User: The target is a bacterial ASCH domain-containing protein.

Target sequence: MKTIEQYWKEFQAKNPCYLKEEQPHSYYYCDNKKDADECAELVVQGIKQATSTSVWWFKKFNEEFPVPGDLAVITNWEGLPKAIVKTTRVEIVKFKEITPEYAIIEGEGDKSLEYWKDVHWKYYSNEMKEHGEIPSEEMEIVCEYFETIG

Starting nanobody, numbered sequentially: QVQLVESGGGLVQAGGSLRLSCAASGRTDNLQGMGWFRQAQGKEREFVATISWYRGRTYYTNSVKGRFTISRDDATNTVYLQMNSLKPEDTAIYYCAAARAHRYHIVIKEEQYHYWGQGTQVTVSS

Here is the predicted structure of the unmutated complex.
Amino acid sequence: MKTIEQYWKEFQAKNPCYLKEEQPHSYYYCDNKKDADECAELVVQGIKQATSTSVWWFKKFNEEFPVPGDLAVITNWEGLPKAIVKTTRVEIVKFKEITPEYAIIEGEGDKSLEYWKDVHWKYYSNEMKEHGEIPSEEMEIVCEYFETIG
Amino acid sequence: QVQLVESGGGLVQAGGSLRLSCAASGRTDNLQGMGWFRQAQGKEREFVATISWYRGRTYYTNSVKGRFTISRDDATNTVYLQMNSLKPEDTAIYYCAAARAHRYHIVIKEEQYHYWGQGTQVTVSS
Repeated sequence: MKTIEQYWKEFQAKNPCYLKEEQPHSYYYCDNKKDADECAELVVQGIKQATSTSVWWFKKFNEEFPVPGDLAVITNWEGLPKAIVKTTRVEIVKFKEITPEYAIIEGEGDKSLEYWKDVHWKYYSNEMKEHGEIPSEEMEIVCEYFETIG
Repeated sequence: QVQLVESGGGLVQAGGSLRLSCAASGRTDNLQGMGWFRQAQGKEREFVATISWYRGRTYYTNSVKGRFTISRDDATNTVYLQMNSLKPEDTAIYYCAAARAHRYHIVIKEEQYHYWGQGTQVTVSS
């Protein structure tokens, strides 16, 4: 099984334009094994092309917003490398203003807006609960678009 | 495939200090953070502190901020929890936990940690 370092080096060998890039941060999506593995597979297939993190999260943990050109290695729950993605576009949108088109681009479940809203409301509710907070329809979402490049 | 071994627990008087250590061994190449949880008798296990490999970001539960410091030895996969100004309420079994790569650089939920130590007892007497 490949390490993240081996996976990155193999990608660079096949894609010389990235030879000067440092090994990117690696991670899985979501907060459980089933969803993390599913999301990673959707990214591998090019079906999942966006991810949605609350502005609340970035502010709470003093994290930087993604920017176009950012690279990442996507792993499954166990930390095995599955794909390399490149951020193409970043938009901040209110939860209530998420569109059906965006739900299709994020590519999860049946790709419906209803599914997207149900899943993400639950997700944001769970992450905020530990801090005594709740989501709102007005909350801002960082819509990070990406493409699978490896 | 990752083993975590805690040490440094014991009995201390209120106002005292203890330093907990957690050494990670095995397949540690995909770890992205380590943290501490604690469980007082009769209570649910709760988050205490975490440190991320990404920029060394740390996060603490409110009840320990300013008293506890989590740190990492960059040369090893060893994490420390320096506990100062200890209170009887800090009495608990302290568990070390480690997380693989995570979309969020700060990991505070128990289910987001993939490996766990056996725990070490900290007892703070009045």

All structures and binding outcomes here are computed predictions, not experimental measurements.

What does A101→G + Y104→N do in the nanobody's CDR3?

Expert: It ranks higher and becomes the parent sequence. A101 rests against target Y27, whereas G101 forms a backbone-to-backbone hydrogen bond with target Y28, perhaps helped by glycine's flexibility. N104 keeps the tyrosine's contact with target W57, gives up T53 and Y123, and hydrogen-bonds to E127. Either edit could account for the gain.

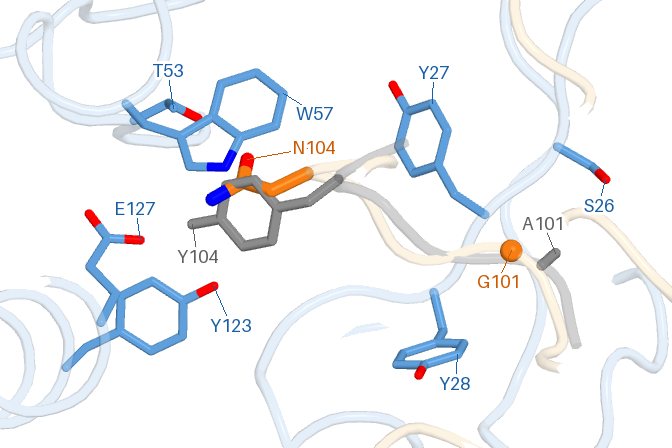
A101→G + Y104→N near target Y27, Y28, W57, Y123 and E127, with old side chains gray, new ones orange and target residues blue. Dashes in these pictures mark polar contacts in a single prediction; the text follows the consensus of the predictions, so the two can differ.

User: How about Q32→N in CDR1 + H102→G in CDR3?

Expert: That ranks lower, so the parent stays. Both residues at 32 only graze target H25 and S26. H102 lies against target Y28 and hydrogen-bonds to the C30 backbone, while glycine hardly reaches the surface. The binder's G101 and H105 also lose hydrogen bonds, suggesting that H102 steadies the loop.

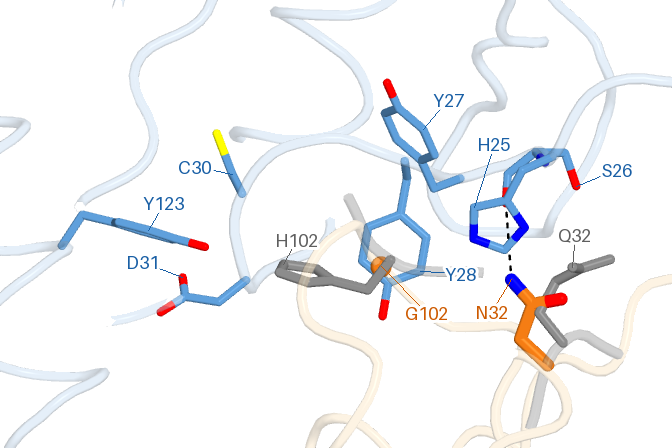
Q32→N + H102→G beside target H25, S26, Y28 and C30.

User: And H102→G + H105→T?

Expert: The pair ranks far lower, with no reliable binding pose. In the parent, H102 engages target Y28 and C30, and H105 hydrogen-bonds to target E63. Removing both rings plausibly leaves CDR3 poorly anchored.

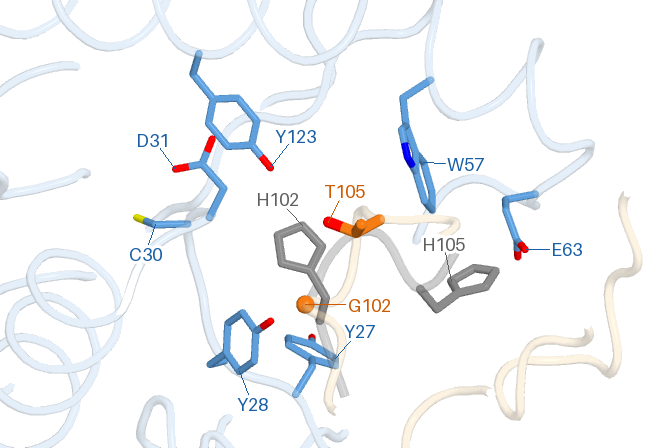
H102→G + H105→T among target Y28, C30 and E63.

User: In CDR2, what about R55→Y + Y59→V?

Expert: This ranks far lower, and its placement is uncertain. The parent's R55 forms a salt bridge with target E64, while Y59 touches target F61 and H131 and hydrogen-bonds to the latter. Tyrosine lacks arginine's charge, and valine lacks tyrosine's reach and hydroxyl, so either loss could matter.

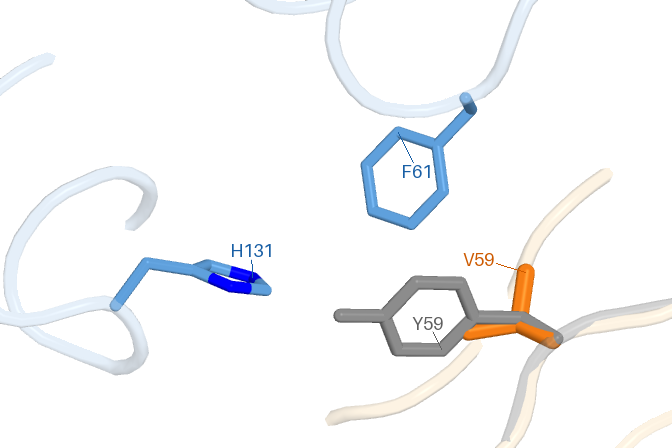
Y59→V near target F61 and H131, with the variant laid onto the parent's pose.

User: What happens with N104→S + E111→V in CDR3?

Expert: The design ranks lower. Serine still meets target W57 but loses asparagine's hydrogen bond to E127, possibly because it is shorter. E111 only brushes target W77, and valine makes no lasting contact. The binder's R103 gains a hydrogen bond to target T53 but loses its backbone bond with Y28, and binder Y54 and Y59 slip off target H25 and F61.

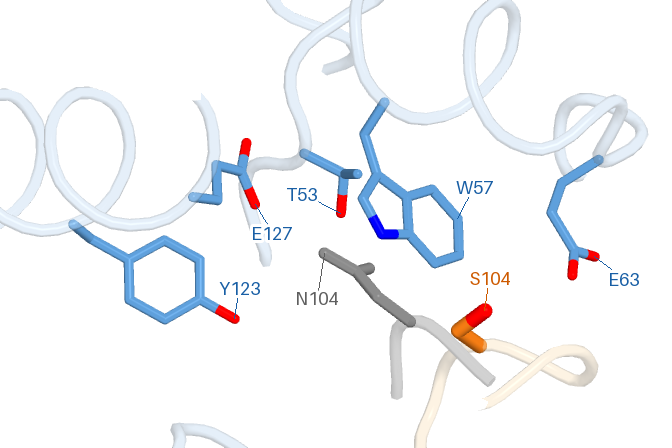
N104→S near target T53, W57 and E127.

User: Take D29→Q in CDR1 + H102→V.

Expert: It ranks far lower, and no dependable pose emerges. The parent's D29 sits against target T3. Valine at 102 cannot supply histidine's flat ring or side-chain hydrogen bond at target Y28 and C30, a likely cost, though the CDR1 edit may contribute.

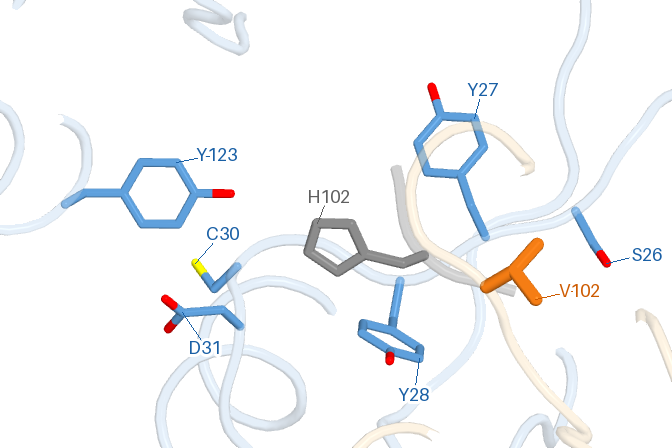
H102→V beside target Y28 and C30.

User: How does R57→K in CDR2 + R100→K in CDR3 fare?

Expert: Lower than the parent. K57 stays against target E63 but trades arginine's salt bridge there for a hydrogen bond to the N62 backbone. R100 touches target W77 and E78 and bonds to both backbones, whereas lysine holds only E78. Binder H114 picks up the W77 backbone, but G101 loses its bond to target Y28. Arginine's branched tip may span this spot better.

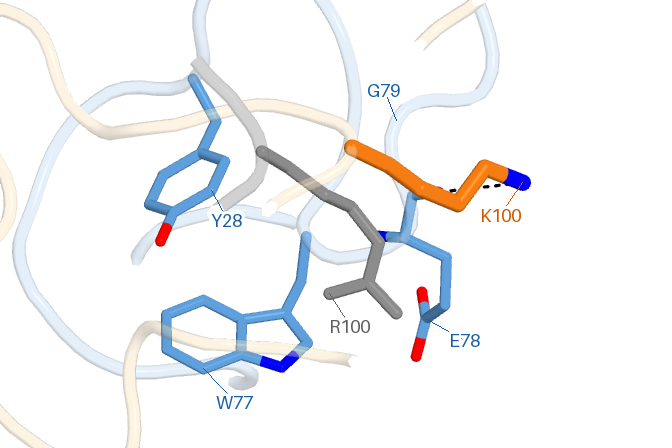
R100→K beside target W77 and E78.

User: What about H105→K + I106→K?

Expert: This ranks lower, without a trustworthy pose. In the parent, H105 bonds to target E63 and I106 lies against target F61. A charged lysine is probably a poor partner for that aromatic ring, but the two edits cannot be separated.

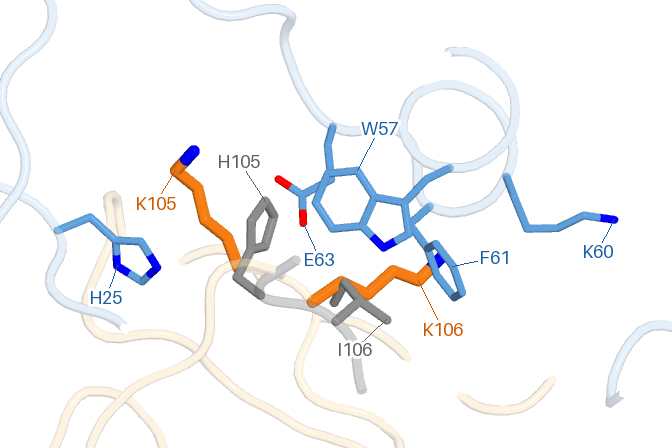
H105→K + I106→K near target F61 and E63.

User: And N104→P + K109→R, both in CDR3?

Expert: The result ranks lower. Proline keeps the contact with target W57 but cannot bond to E127. R109 stays against target E130 and swaps lysine's hydrogen bond to the N126 backbone for a salt bridge with D31. Binder R103 loses its backbone bond with target Y28, so proline may be distorting the loop.

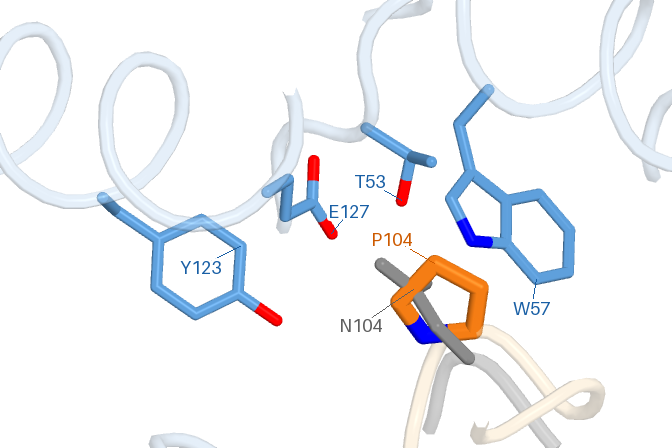
N104→P near target W57 and E127.

User: What comes of Q32→I + Y54→R in CDR2?

Expert: A far lower rank, and no convincing placement. The parent's Q32 only skims target H25 and S26, while Y54 rests on H25. Losing that ring contact, or putting a greasy side chain beside these polar residues, could be responsible.

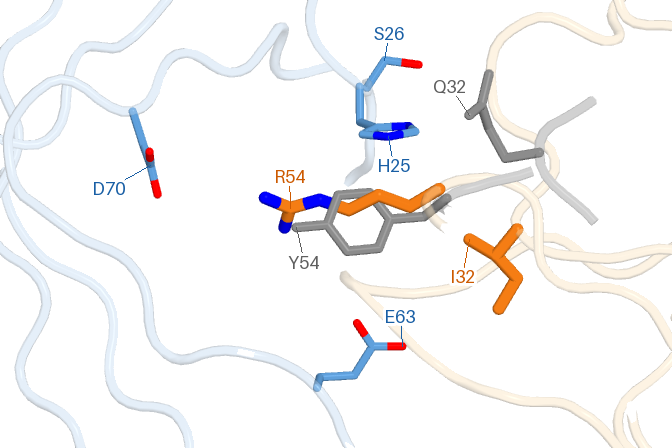
Q32→I + Y54→R around target H25 and S26.

User: How about Q32→N + R57→K?

Expert: Together they rank higher and give the new parent sequence. N32 now lies against target H25 and hydrogen-bonds to both the backbone and side chain of S26, which glutamine only grazes. K57 again exchanges the salt bridge with target E63 for a bond to the N62 backbone, and binder N30 gains one to the target's E78 backbone. Both edits appear in earlier lower-ranking pairs, which points toward their partners there, H102→G and R100→K, as the liabilities.

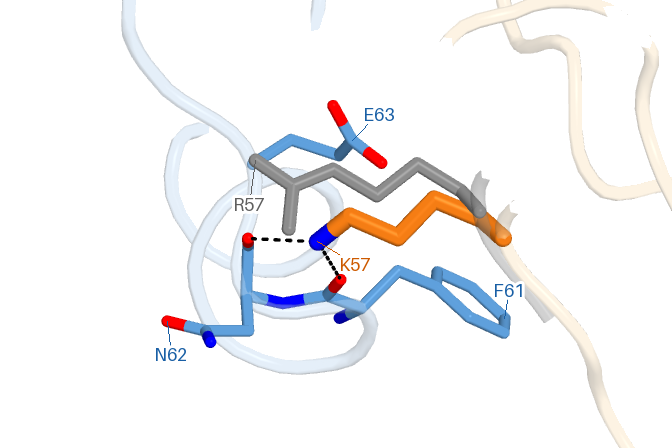
R57→K beside target N62 and E63.

User: What does H102→G + I106→P do?

Expert: It ranks far lower. Proline preserves isoleucine's contact with target F61, but glycine gives up histidine's fit against target Y28 and its hydrogen bonds to C30 and Y123. Binder N30 also loses target E78 and G79, and N104 loses E127. Every replacement of H102 ranks lower, though always alongside another edit.

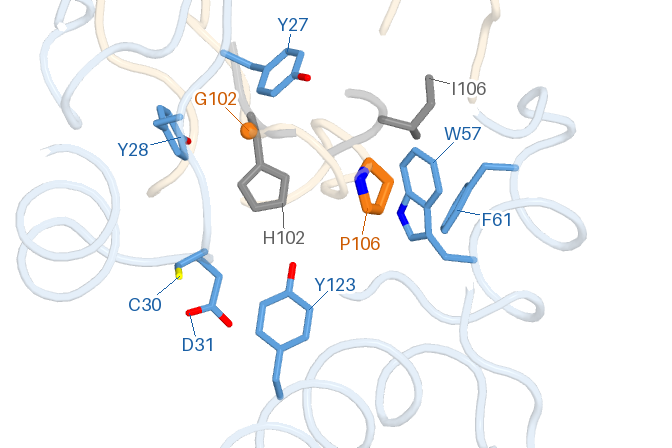
H102→G + I106→P among target Y28, C30, F61 and Y123.

User: And N30→I in CDR1 + I108→T in CDR3?

Expert: This pair ranks higher and is carried forward. I30 keeps the contact with target G79 while giving up asparagine's bond to the E78 backbone. T108 only brushes target E130, which isoleucine lies against. Binder H102 gains a hydrogen bond to target D31, which may help, but the edited residues' own contacts do not explain the improvement.

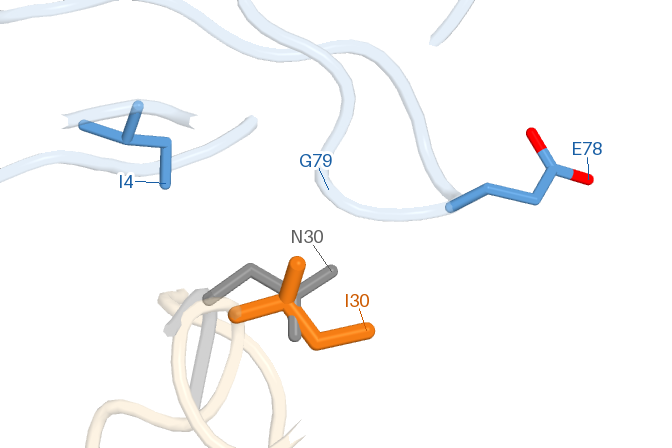
N30→I near target E78 and G79.

User: What about S52→R in CDR2 + V107→L in CDR3?

Expert: It ranks higher, making it the parent sequence. S52 has no stable contact, whereas the long, positive arginine forms a salt bridge with target E63, displacing binder K57 as its partner. Binder Y59 gains hydrogen bonds to target E63 and the F61 backbone, and N104 moves a bond from target Y123 to T53. Neither residue at 107 holds onto the target, so R52 is the likelier contributor, although no variant isolates it.

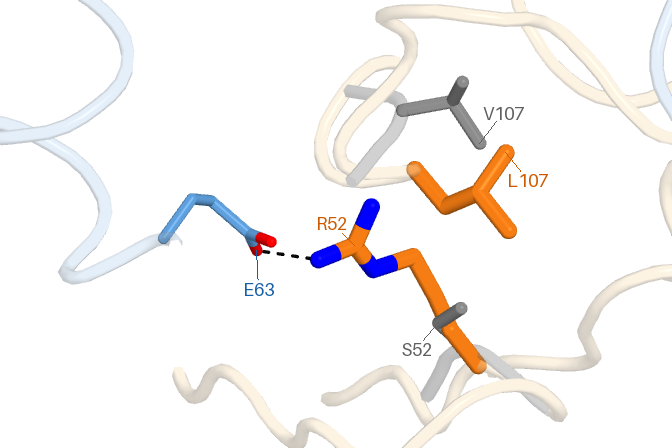
S52→R + V107→L, with target E63 shown.

User: How does N32→F + E111→S fare?

Expert: Lower, so the parent stands. Phenylalanine loses asparagine's hydrogen bond to the target's S26 backbone and finds no steady replacement. S111 removes a negative charge near target E130 but makes no lasting contact either. Any relief from repulsion seems too small to offset the loss.

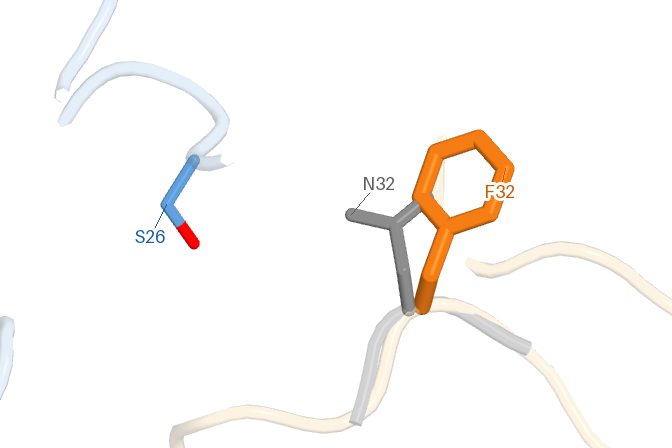
N32→F beside target S26.

User: Take D29→E + Y54→D.

Expert: That ranks lower. D29 touches target T3 and hydrogen-bonds to the I4 backbone, while the longer glutamate merely leans on I4. D54 keeps tyrosine's contact with target H25 and adds a hydrogen bond to it, but brings a negative charge near target E63. Both the lost backbone bond and the repulsion are plausible costs.

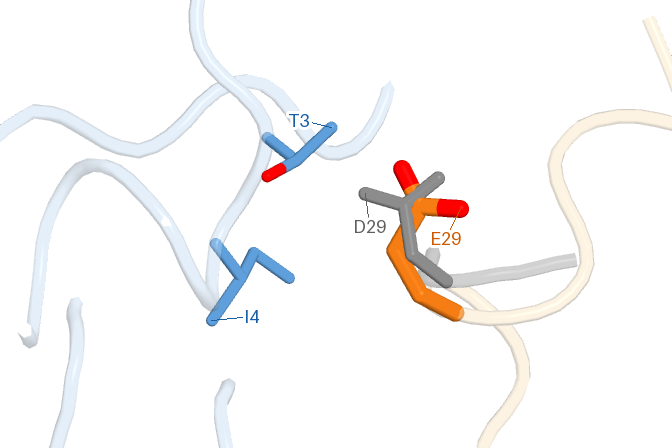
D29→E near target T3 and I4.

User: And D29→T + Y54→P?

Expert: The design ranks far lower. Threonine loses aspartate's hold on target T3 and I4. Proline still touches target H25, as tyrosine does, but may reshape CDR2, since binder Y59 loses its bond to target E63. Binder E111 no longer sits near target E130, yet that does not rescue the design.

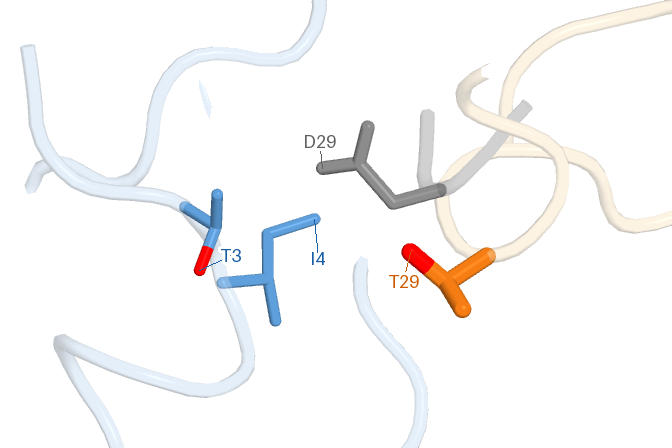
D29→T near target T3 and I4.

User: What happens with R103→D + H105→R in CDR3?

Expert: It ranks far lower. R103 lies against target Y27 and Y29, pairs its backbone with Y28 and forms a salt bridge with E144. Aspartate loses all of this and bonds to target H25 instead. H105 now hydrogen-bonds to target D31, which arginine only grazes. Binder R100 gains contact with target Y28, but G101 and H102 lose their bonds to target Y28, C30 and D31. Reversing the charge near E144 probably helps dislodge the loop.

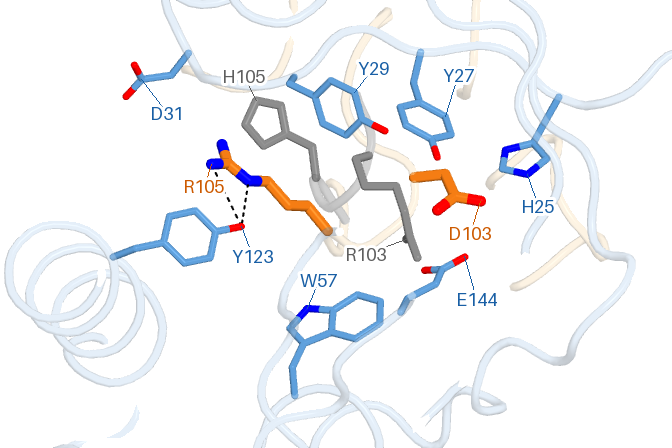
R103→D + H105→R among target Y27, Y29, D31 and E144.

User: Which design is best overall, and what does this target want?

Expert: The best is the parent sequence from the S52→R + V107→L step, carrying N30→I + Q32→N + S52→R + R57→K + A101→G + Y104→N + V107→L + I108→T. It ranks far higher than the start, with a confidently predicted interface.

Final sequence: QVQLVESGGGLVQAGGSLRLSCAASGRTDILNGMGWFRQAQGKEREFVATIRWYRGKTYYTNSVKGRFTISRDDATNTVYLQMNSLKPEDTAIYYCAAARGHRNHILTKEEQYHYWGQGTQVTVSS

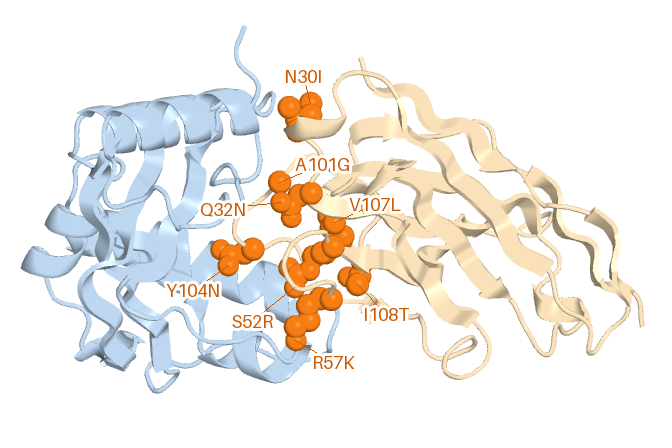
The final complex, with the target pale blue, the binder pale orange and side chains that differ from the start as orange spheres.

Because the edits come in pairs, individual preferences are inferences. The predictions favor a CDR3 fitted along target Y27 to D31, with binder G101 and R103 bonding to the Y28 backbone. They favor histidine at 102 for target Y28, C30 and D31, histidine at 105 for D31, and arginine at 103 for the tyrosines and E144. Nearby, binder R100 spans target W77 and E78, polar N104 meets T53 and W57, and hydrophobic I106 lies against W57 and F61.

In CDR2, the predictions favor positive R52 and R55 facing target E63 and E64, K57 bonding to the N62 backbone, and tyrosines at 54 and 59 against target H25 and F61. In CDR1, short polar side chains suit the exposed target backbone, with binder D29 at target I4 and N32 at S26.

The changes to avoid, on these predictions, are replacing H102 or H105, putting negative charge near target E63 or E144, placing bulky hydrophobic residues at binder position 32, and introducing proline at 54, 104 or 106.